# Fitting a nanobody to an OmpA-like domain

The surface this nanobody covers consists of the target's extended N-terminal segment, two helical stretches and adjoining loops, where hydrophobic and charged side chains mix. The target is an OmpA-like domain-containing protein from Flavobacteriaceae.

Target sequence: MIQVTQGDDLAKVFKIENIYFDFDKSNIRYDASVQLAKILEVMQEYPKMKIDVRSHTDSRGSDSYNMALSDRRVKSTIKWLIANGVSADRLTGRGYGESQLTNHCSNGVDCSKEEHQANRRSEFIIVSME

Starting nanobody: QVQLQESGGGLVQAGGSLRLSCAASGTISKVSITGWYRQAPGKERELVASILSSGIADYADSVKGRFTISRDNAKNTVYLQMNSLKPEDTAVYYCAVRQLLRGPGLLLQEYWGQGTQVTVSS

Predicted structure:
Amino acid sequence: MIQVTQGDDLAKVFKIENIYFDFDKSNIRYDASVQLAKILEVMQEYPKMKIDVRSHTDSRGSDSYNMALSDRRVKSTIKWLIANGVSADRLTGRGYGESQLTNHCSNGVDCSKEEHQANRRSEFIIVSME
Amino acid sequence: QVQLQESGGGLVQAGGSLRLSCAASGTISKVSITGWYRQAPGKERELVASILSSGIADYADSVKGRFTISRDNAKNTVYLQMNSLKPEDTAVYYCAVRQLLRGPGLLLQEYWGQGTQVTVSS
């Protein structure tokens, strides 16, 4: 039994799988919508919960390109949640591009597909539960 | 408190079918995910399939099209229908429930069954 608190990533807490986008795309694919449905179910049961949605890329591509792409992906994710009944005031977020890598795989470092994949992620950070 | 009891494992020839059952006792939250996991000797435990309380199902790529997860809310039971079984499906299969409950704050609870052996012979 674990206390869930502000700052926790709801996806990690509930072991929701990462959502994926097609190359250079920000539309919500069907497989992503299955994972987002898990987020939606939690937010519907706990109607005072607010989350901050974050999207990250790997380091392949320019910083500015990745920032813009991740920002569009957050906006698409938020739009999907709103369309499915989450009030807009419960959702914040922005793209982070490649600014918060989970490993050593920065620009110019030769890394495996798996190491880059680890950085391509979305986060659903709990901002408030009341 | 939730207790989980798996059943339906056994020995089956490749191409065959088995149905696993996970019967839960106790109260299951409206916000819950029930999942089937498997662990082969020397390997990490991996998710096979999961189902939300709403009935939405999700599957590992390795089992899509062959396995079906379902739930019977009246019996508080989740099933895993395993068709077209392959030797690589051999593992101990575990049922787990992850749920969020209101309390002082929000509480994450996780419960595991004891596991049931599935052996697929060639």

Residues are numbered sequentially along each chain, without an antibody numbering scheme. Every structure and outcome here is a computed estimate, and nothing has been measured. Each trial mutates the reference, meaning the best design so far. CDR1, CDR2 and CDR3 are the binder's recognition loops.

## 1. L100F and L108N

Problem: Is binding predicted to be worse or better with L100F and L108N?

Solution: Far worse, so the starting design remains the reference. In its CDR3, Leu100 rests against target Phe14, Val42 and Tyr46, while Leu108 touches target Val13 and pairs its backbone with target Ile2. The variant cannot be placed reliably. Phenylalanine may crowd the hydrophobic patch, but either mutation could be responsible.

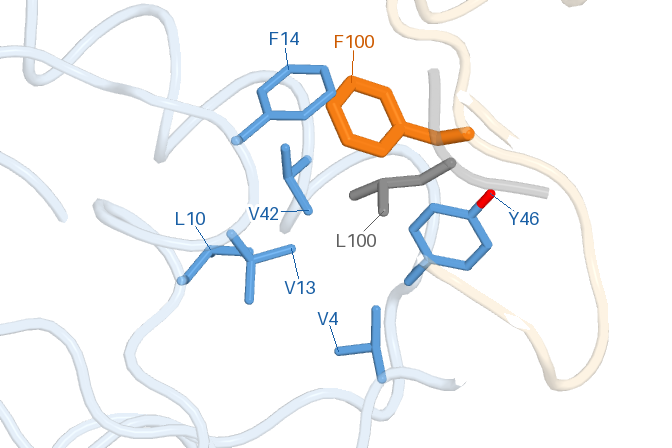
L100F overlaid on the reference pose, with the old side chain gray, the new one orange and target residues, including Phe14, Val42 and Tyr46, blue. These views use one predicted model apiece and draw its polar contacts as dashes; the text follows the consensus of the predictions, so the two can differ.

## 2. L108A and Q109E

Problem: Do L108A and Q109E help or hurt?

Solution: They help predicted binding, and both carry forward. In CDR3, Ala108 gives up contact with target Val13 but keeps the backbone hydrogen bond to Ile2. Binder Glu109 lies against target Met1, as glutamine did. Backbone pairing may matter more than bulk at position 108.

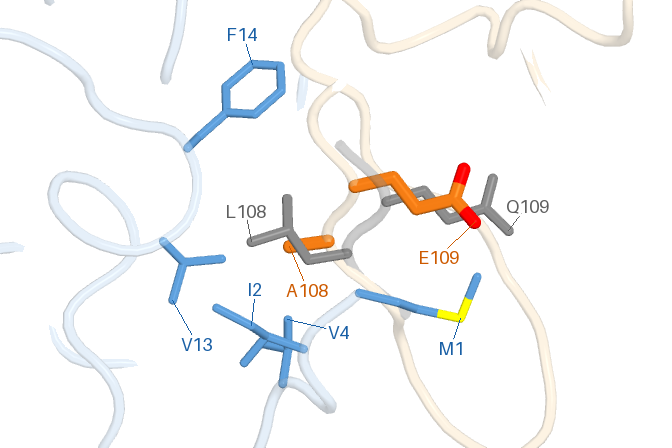
L108A and Q109E beside target Met1, Ile2 and Val13.

## 3. V31M and A108K

Problem: Do V31M and A108K damage binding?

Solution: They do; predicted binding suffers badly, and neither is kept. In the reference, CDR1 Val31 nestles among target Phe14, Val42, Glu45 and Tyr46, and binder Ala108 pairs with target Ile2. The variant has no dependable pose, so it is only an inference that one or both longer side chains fit poorly.

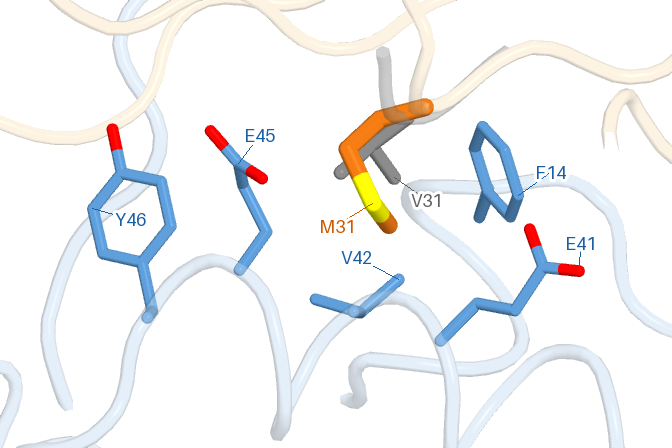
V31M with target Phe14, Val42, Glu45 and Tyr46.

## 4. K30R and L107V

Problem: If only improvements are worth making, does K30R with L107V qualify?

Solution: It doesn't; predicted binding is about flat, and the reference stands. In CDR1, Arg30 adds a salt bridge to target Glu45, which lysine only leaned on. In CDR3, the shorter Val107 still meets target Met1 but loses Gln3, and binder Pro104 loses its backbone hydrogen bond to that glutamine. Gain and loss may cancel.

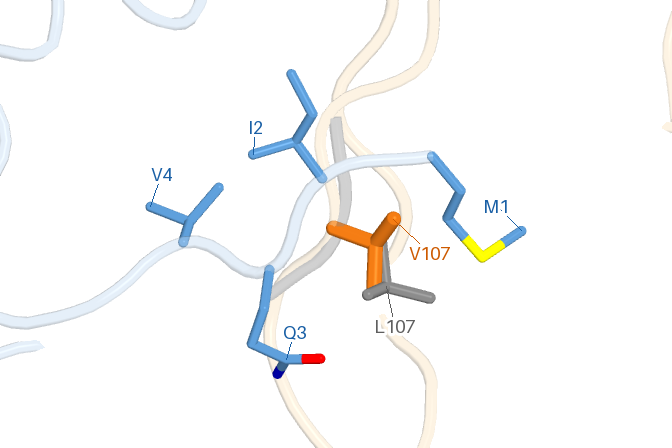
L107V alongside target Met1 and Gln3.

## 5. V31Y, L52I, S53N and G105R

Problem: Is the variant with V31Y, L52I, S53N and G105R a stronger binder than the reference?

Solution: No, it is predicted to be much weaker and is dropped. In the reference, CDR2 Leu52 contacts target Ala37 and Lys38, binder Ser53 hydrogen-bonds to target Glu41, and CDR3 Gly105 grazes target Gln3. The variant's placement is uncertain. Tyrosine may overfill the site of binder Val31, though four simultaneous mutations obscure the cause.

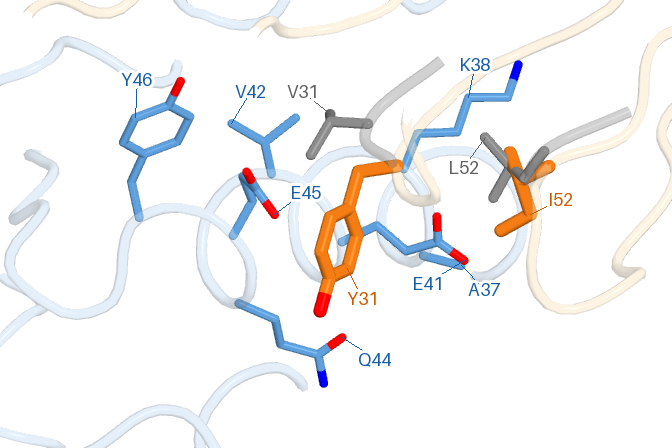
V31Y and L52I with target Ala37, Lys38, Val42 and Glu45.

## 6. K30R, L101V, L106T and L107V

Problem: Do K30R, L101V, L106T and L107V reduce binding?

Solution: No, they are predicted to increase it, and all four join the reference. Binder Arg30 stays against target Glu45. In CDR3, Val101 still skims target Tyr46, Thr106 retains target Val4, Tyr46 and Met129, and Val107 retains target Met1. Several contacts with target Gln3 and Tyr46 disappear, so the contacts do not explain the gain.

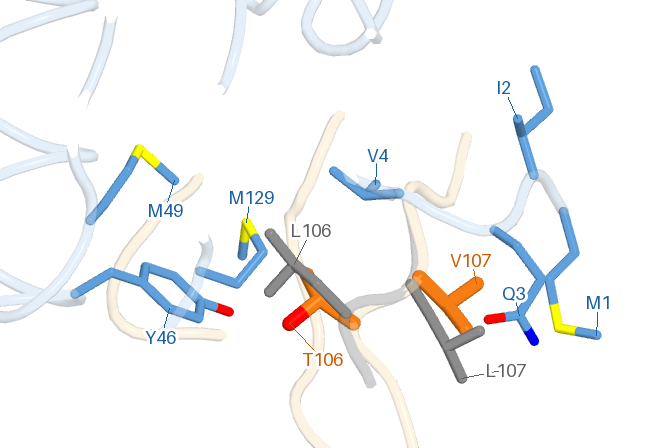
L106T and L107V with target Met1, Val4, Tyr46 and Met129.

## 7. E109R

Problem: Is binding expected to be worse or better with E109R?

Solution: Worse, so CDR3 keeps Glu109. Glutamate only brushes target Met1 in the reference, whereas arginine presses against it, and binder Val107 regains target Gln3. These added contacts do not account for the decline; the charge reversal may be unfavorable here.

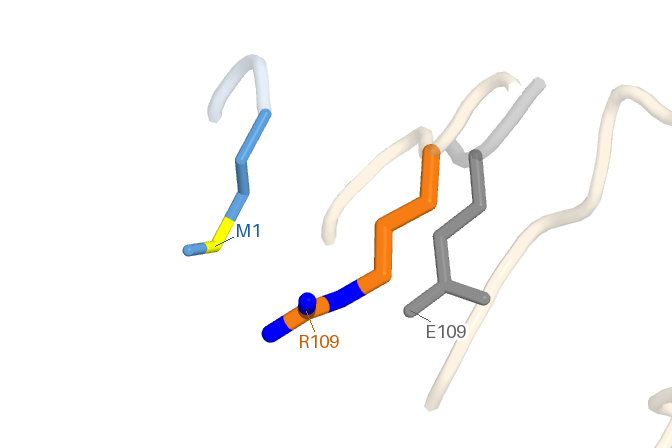
E109R next to target Met1.

## 8. S53R, G103R, G105R and T106L

Problem: Do S53R, G103R, G105R and T106L help or hurt?

Solution: They help modelled binding, and all are adopted. Binder Arg53 loses serine's hydrogen bond to target Glu41, while CDR3 Arg103 and Arg105 merely graze target Met1 and Gln3, respectively. The restored Leu106 holds target Val4 and Tyr46 but loses Met129.

Elsewhere, binder Ile56 gains target Ala37, binder Val107 gains target Ile2, and binder Leu100 trades packing on target Tyr46 for a backbone hydrogen bond. The benefit may come from the loops settling differently.

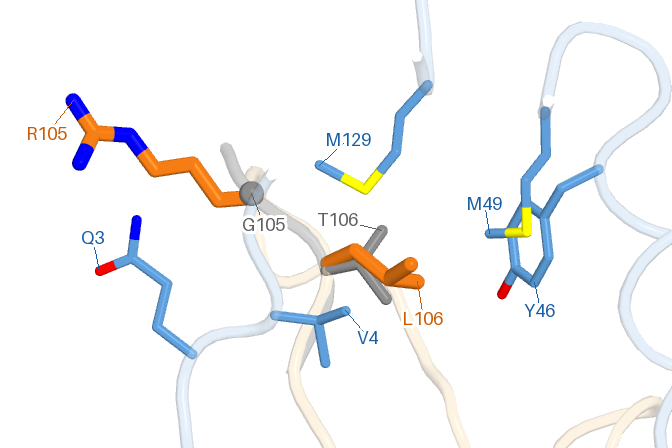
T106L and G105R near target Gln3, Val4 and Tyr46.

## 9. L52I

Problem: Is the L52I variant a stronger binder than the reference?

Solution: Yes, it is predicted to be stronger and becomes the reference. This CDR2 position contacts target Ala37, Lys38 and Glu41 both before and after, but binder Ile56 now also reaches target Val34. Isoleucine branches closer to the backbone, which may seat the loop better against the helix.

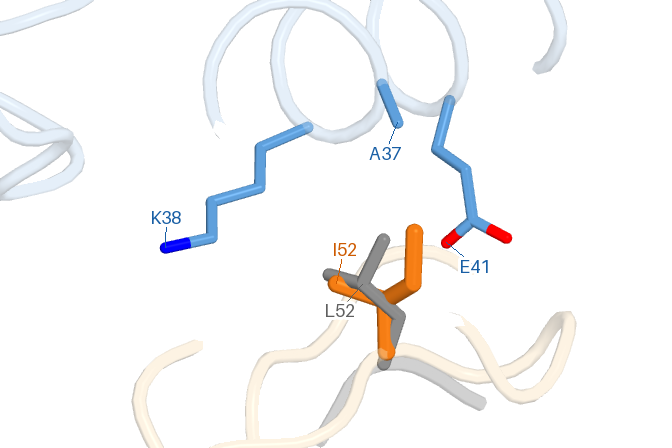
L52I against target Ala37, Lys38 and Glu41.

## 10. I52F, R53L, V101S and L106M

Problem: Is binding damaged by I52F, R53L, V101S and L106M?

Solution: It is; predicted binding falls steeply, and the reference stays. Binder Phe52 exchanges target Ala37 for Phe14, and binder Leu53 makes no lasting contact. In CDR3, Ser101 still skims target Tyr46, and Met106 adds target Met49. Despite gains elsewhere, binder Ile33, Ser54 and Ile56 each lose a contact with the helix, suggesting, without isolating it, that the aromatic ring displaces its neighbors.

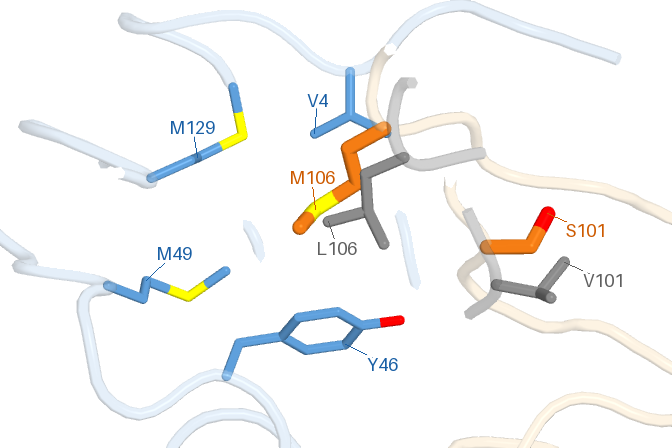
L106M and V101S with target Val4, Tyr46, Met49 and Met129.

## 11. V31T, S32R, Q99R and L106S

Problem: On a budget reserved for improvements, do V31T, S32R, Q99R and L106S qualify?

Solution: They don't; computed binding drops sharply, and none is kept. Binder Thr31 loses valine's hold on target Phe14, Val42 and Glu45. Binder Ser106 keeps target Val4 but loses Tyr46 and Met129. CDR1 Arg32 gains a salt bridge to target Glu45, while CDR3 Arg99 stays peripheral. The lost hydrophobic packing probably outweighs the new charge pair.

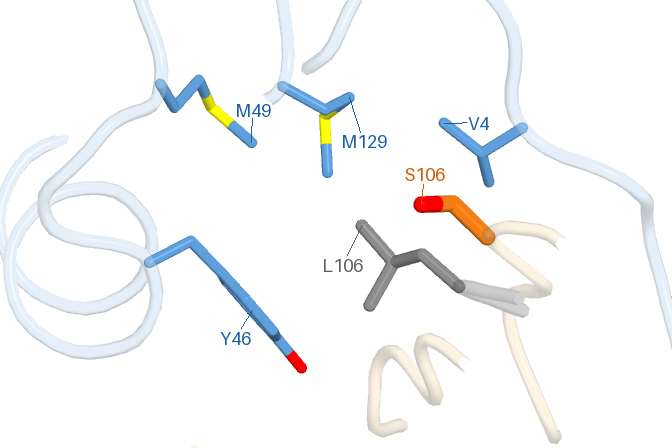
L106S with target Val4, Tyr46 and Met129.

## 12. R30S, I52L, R103G and A108L

Problem: Do R30S, I52L, R103G and A108L reduce binding?

Solution: Yes, the predicted reduction is large, and the reference holds. Binder Ser30 replaces the reference's salt bridge to target Glu45 with a hydrogen bond, and binder Ser54 loses its backbone bond to target Glu41. Contacts at position 52 are unchanged, and 103 stays free. Binder Leu108 adds target Val13 and Phe14 without rescuing the variant. Reversing trial 9 plausibly contributes.

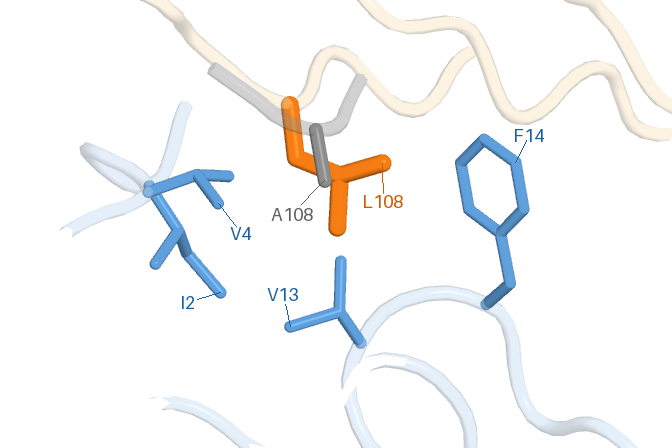
A108L beside target Ile2, Val13 and Phe14.

## 13. R53A and R98Y

Problem: Is binding worse or better with R53A and R98Y?

Solution: Neither; predicted binding is essentially unchanged, and the reference stays. Binder Ala53 gains a backbone hydrogen bond to target Glu41, as does binder Ser32. In CDR3, Tyr98 still lies against target Lys15 but loses arginine's hydrogen bond to the target Phe14 backbone. Binder Glu110 also loses its salt bridge to target Lys15. These changes may balance.

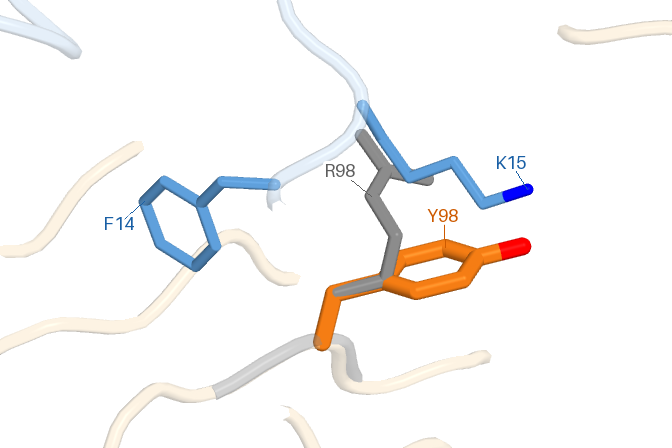
R98Y near target Phe14 and Lys15.

## 14. R53L and S54I

Problem: Do R53L and S54I help or hurt?

Solution: Neither; modelled binding is about the same, and they are not adopted. In CDR2, Leu53 loses a glancing contact with target Glu41, and Ile54 rests against that glutamate where serine hydrogen-bonded to it. Binder Ile52 loses target Ala37. Packing on glutamate's carbon chain may compensate for the lost bonds.

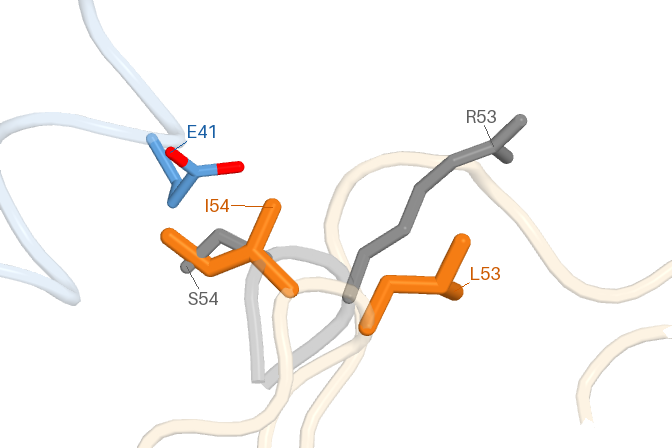
S54I and R53L beside target Glu41.

## 15. S32W

Problem: Is the S32W variant a stronger binder than the reference?

Solution: No, it is predicted to be weaker, so serine stays. CDR1 Ser32 lightly touches target Phe14 and Glu41, while tryptophan grazes only Glu41. The large ring finds no useful packing, though the contacts reveal no clear cause for the loss.

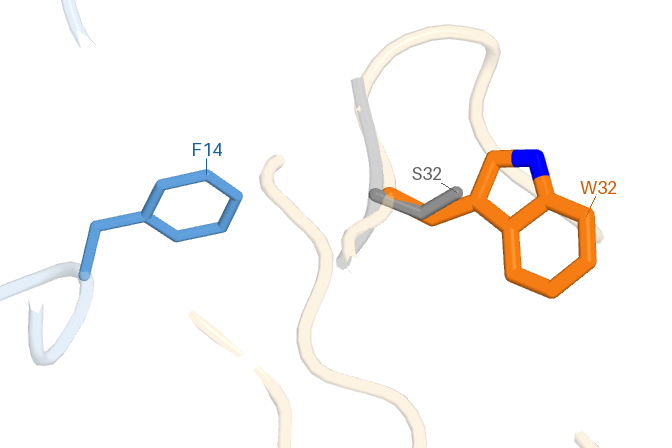
S32W with target Phe14.

## What the predictions favor

The best design is the variant from trial 9, predicted to bind far better than the start. It carries K30R, L52I, S53R, L101V, G103R, G105R, L107V, L108A and Q109E, and its interface is modelled with confidence.

Final nanobody: QVQLQESGGGLVQAGGSLRLSCAASGTISRVSITGWYRQAPGKERELVASIIRSGIADYADSVKGRFTISRDNAKNTVYLQMNSLKPEDTAVYYCAVRQLVRRPRLVAEEYWGQGTQVTVSS

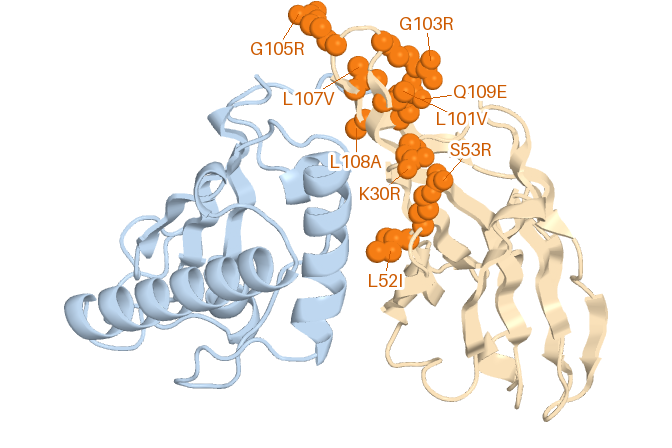
The final complex, with the target pale blue, the binder pale orange and side chains that differ from the start as orange spheres.

The predictions favor aliphatic side chains over the target's hydrophobic patch: binder Val31 and Leu100 on target Phe14 and Val42, and binder Leu106 on target Val4, Tyr46 and Met129, although threonine can also serve at 106. CDR3 positions 106 and 108 pair their backbones with target Val4 and Ile2, and a small alanine suffices at 108. Along the helix, isoleucine is preferred to leucine at binder position 52, with Ile56 packing nearby.

Salt bridges surround this core, joining binder Arg30, Asp58 and Glu110 to target Glu45, Lys38 and Lys15, respectively, though none is tested alone. Binder position 109 prefers glutamate to arginine, while 53, 54 and 98 appear tolerant.

The predictions argue against tryptophan at binder position 32. Less certainly, because these mutations come in groups, they also argue against larger or polar residues at 31, phenylalanine at 52 or 100, serine at 106 and anything bulky at 108. Extra contacts alone are a poor guide, since several variants that add them are predicted to bind worse.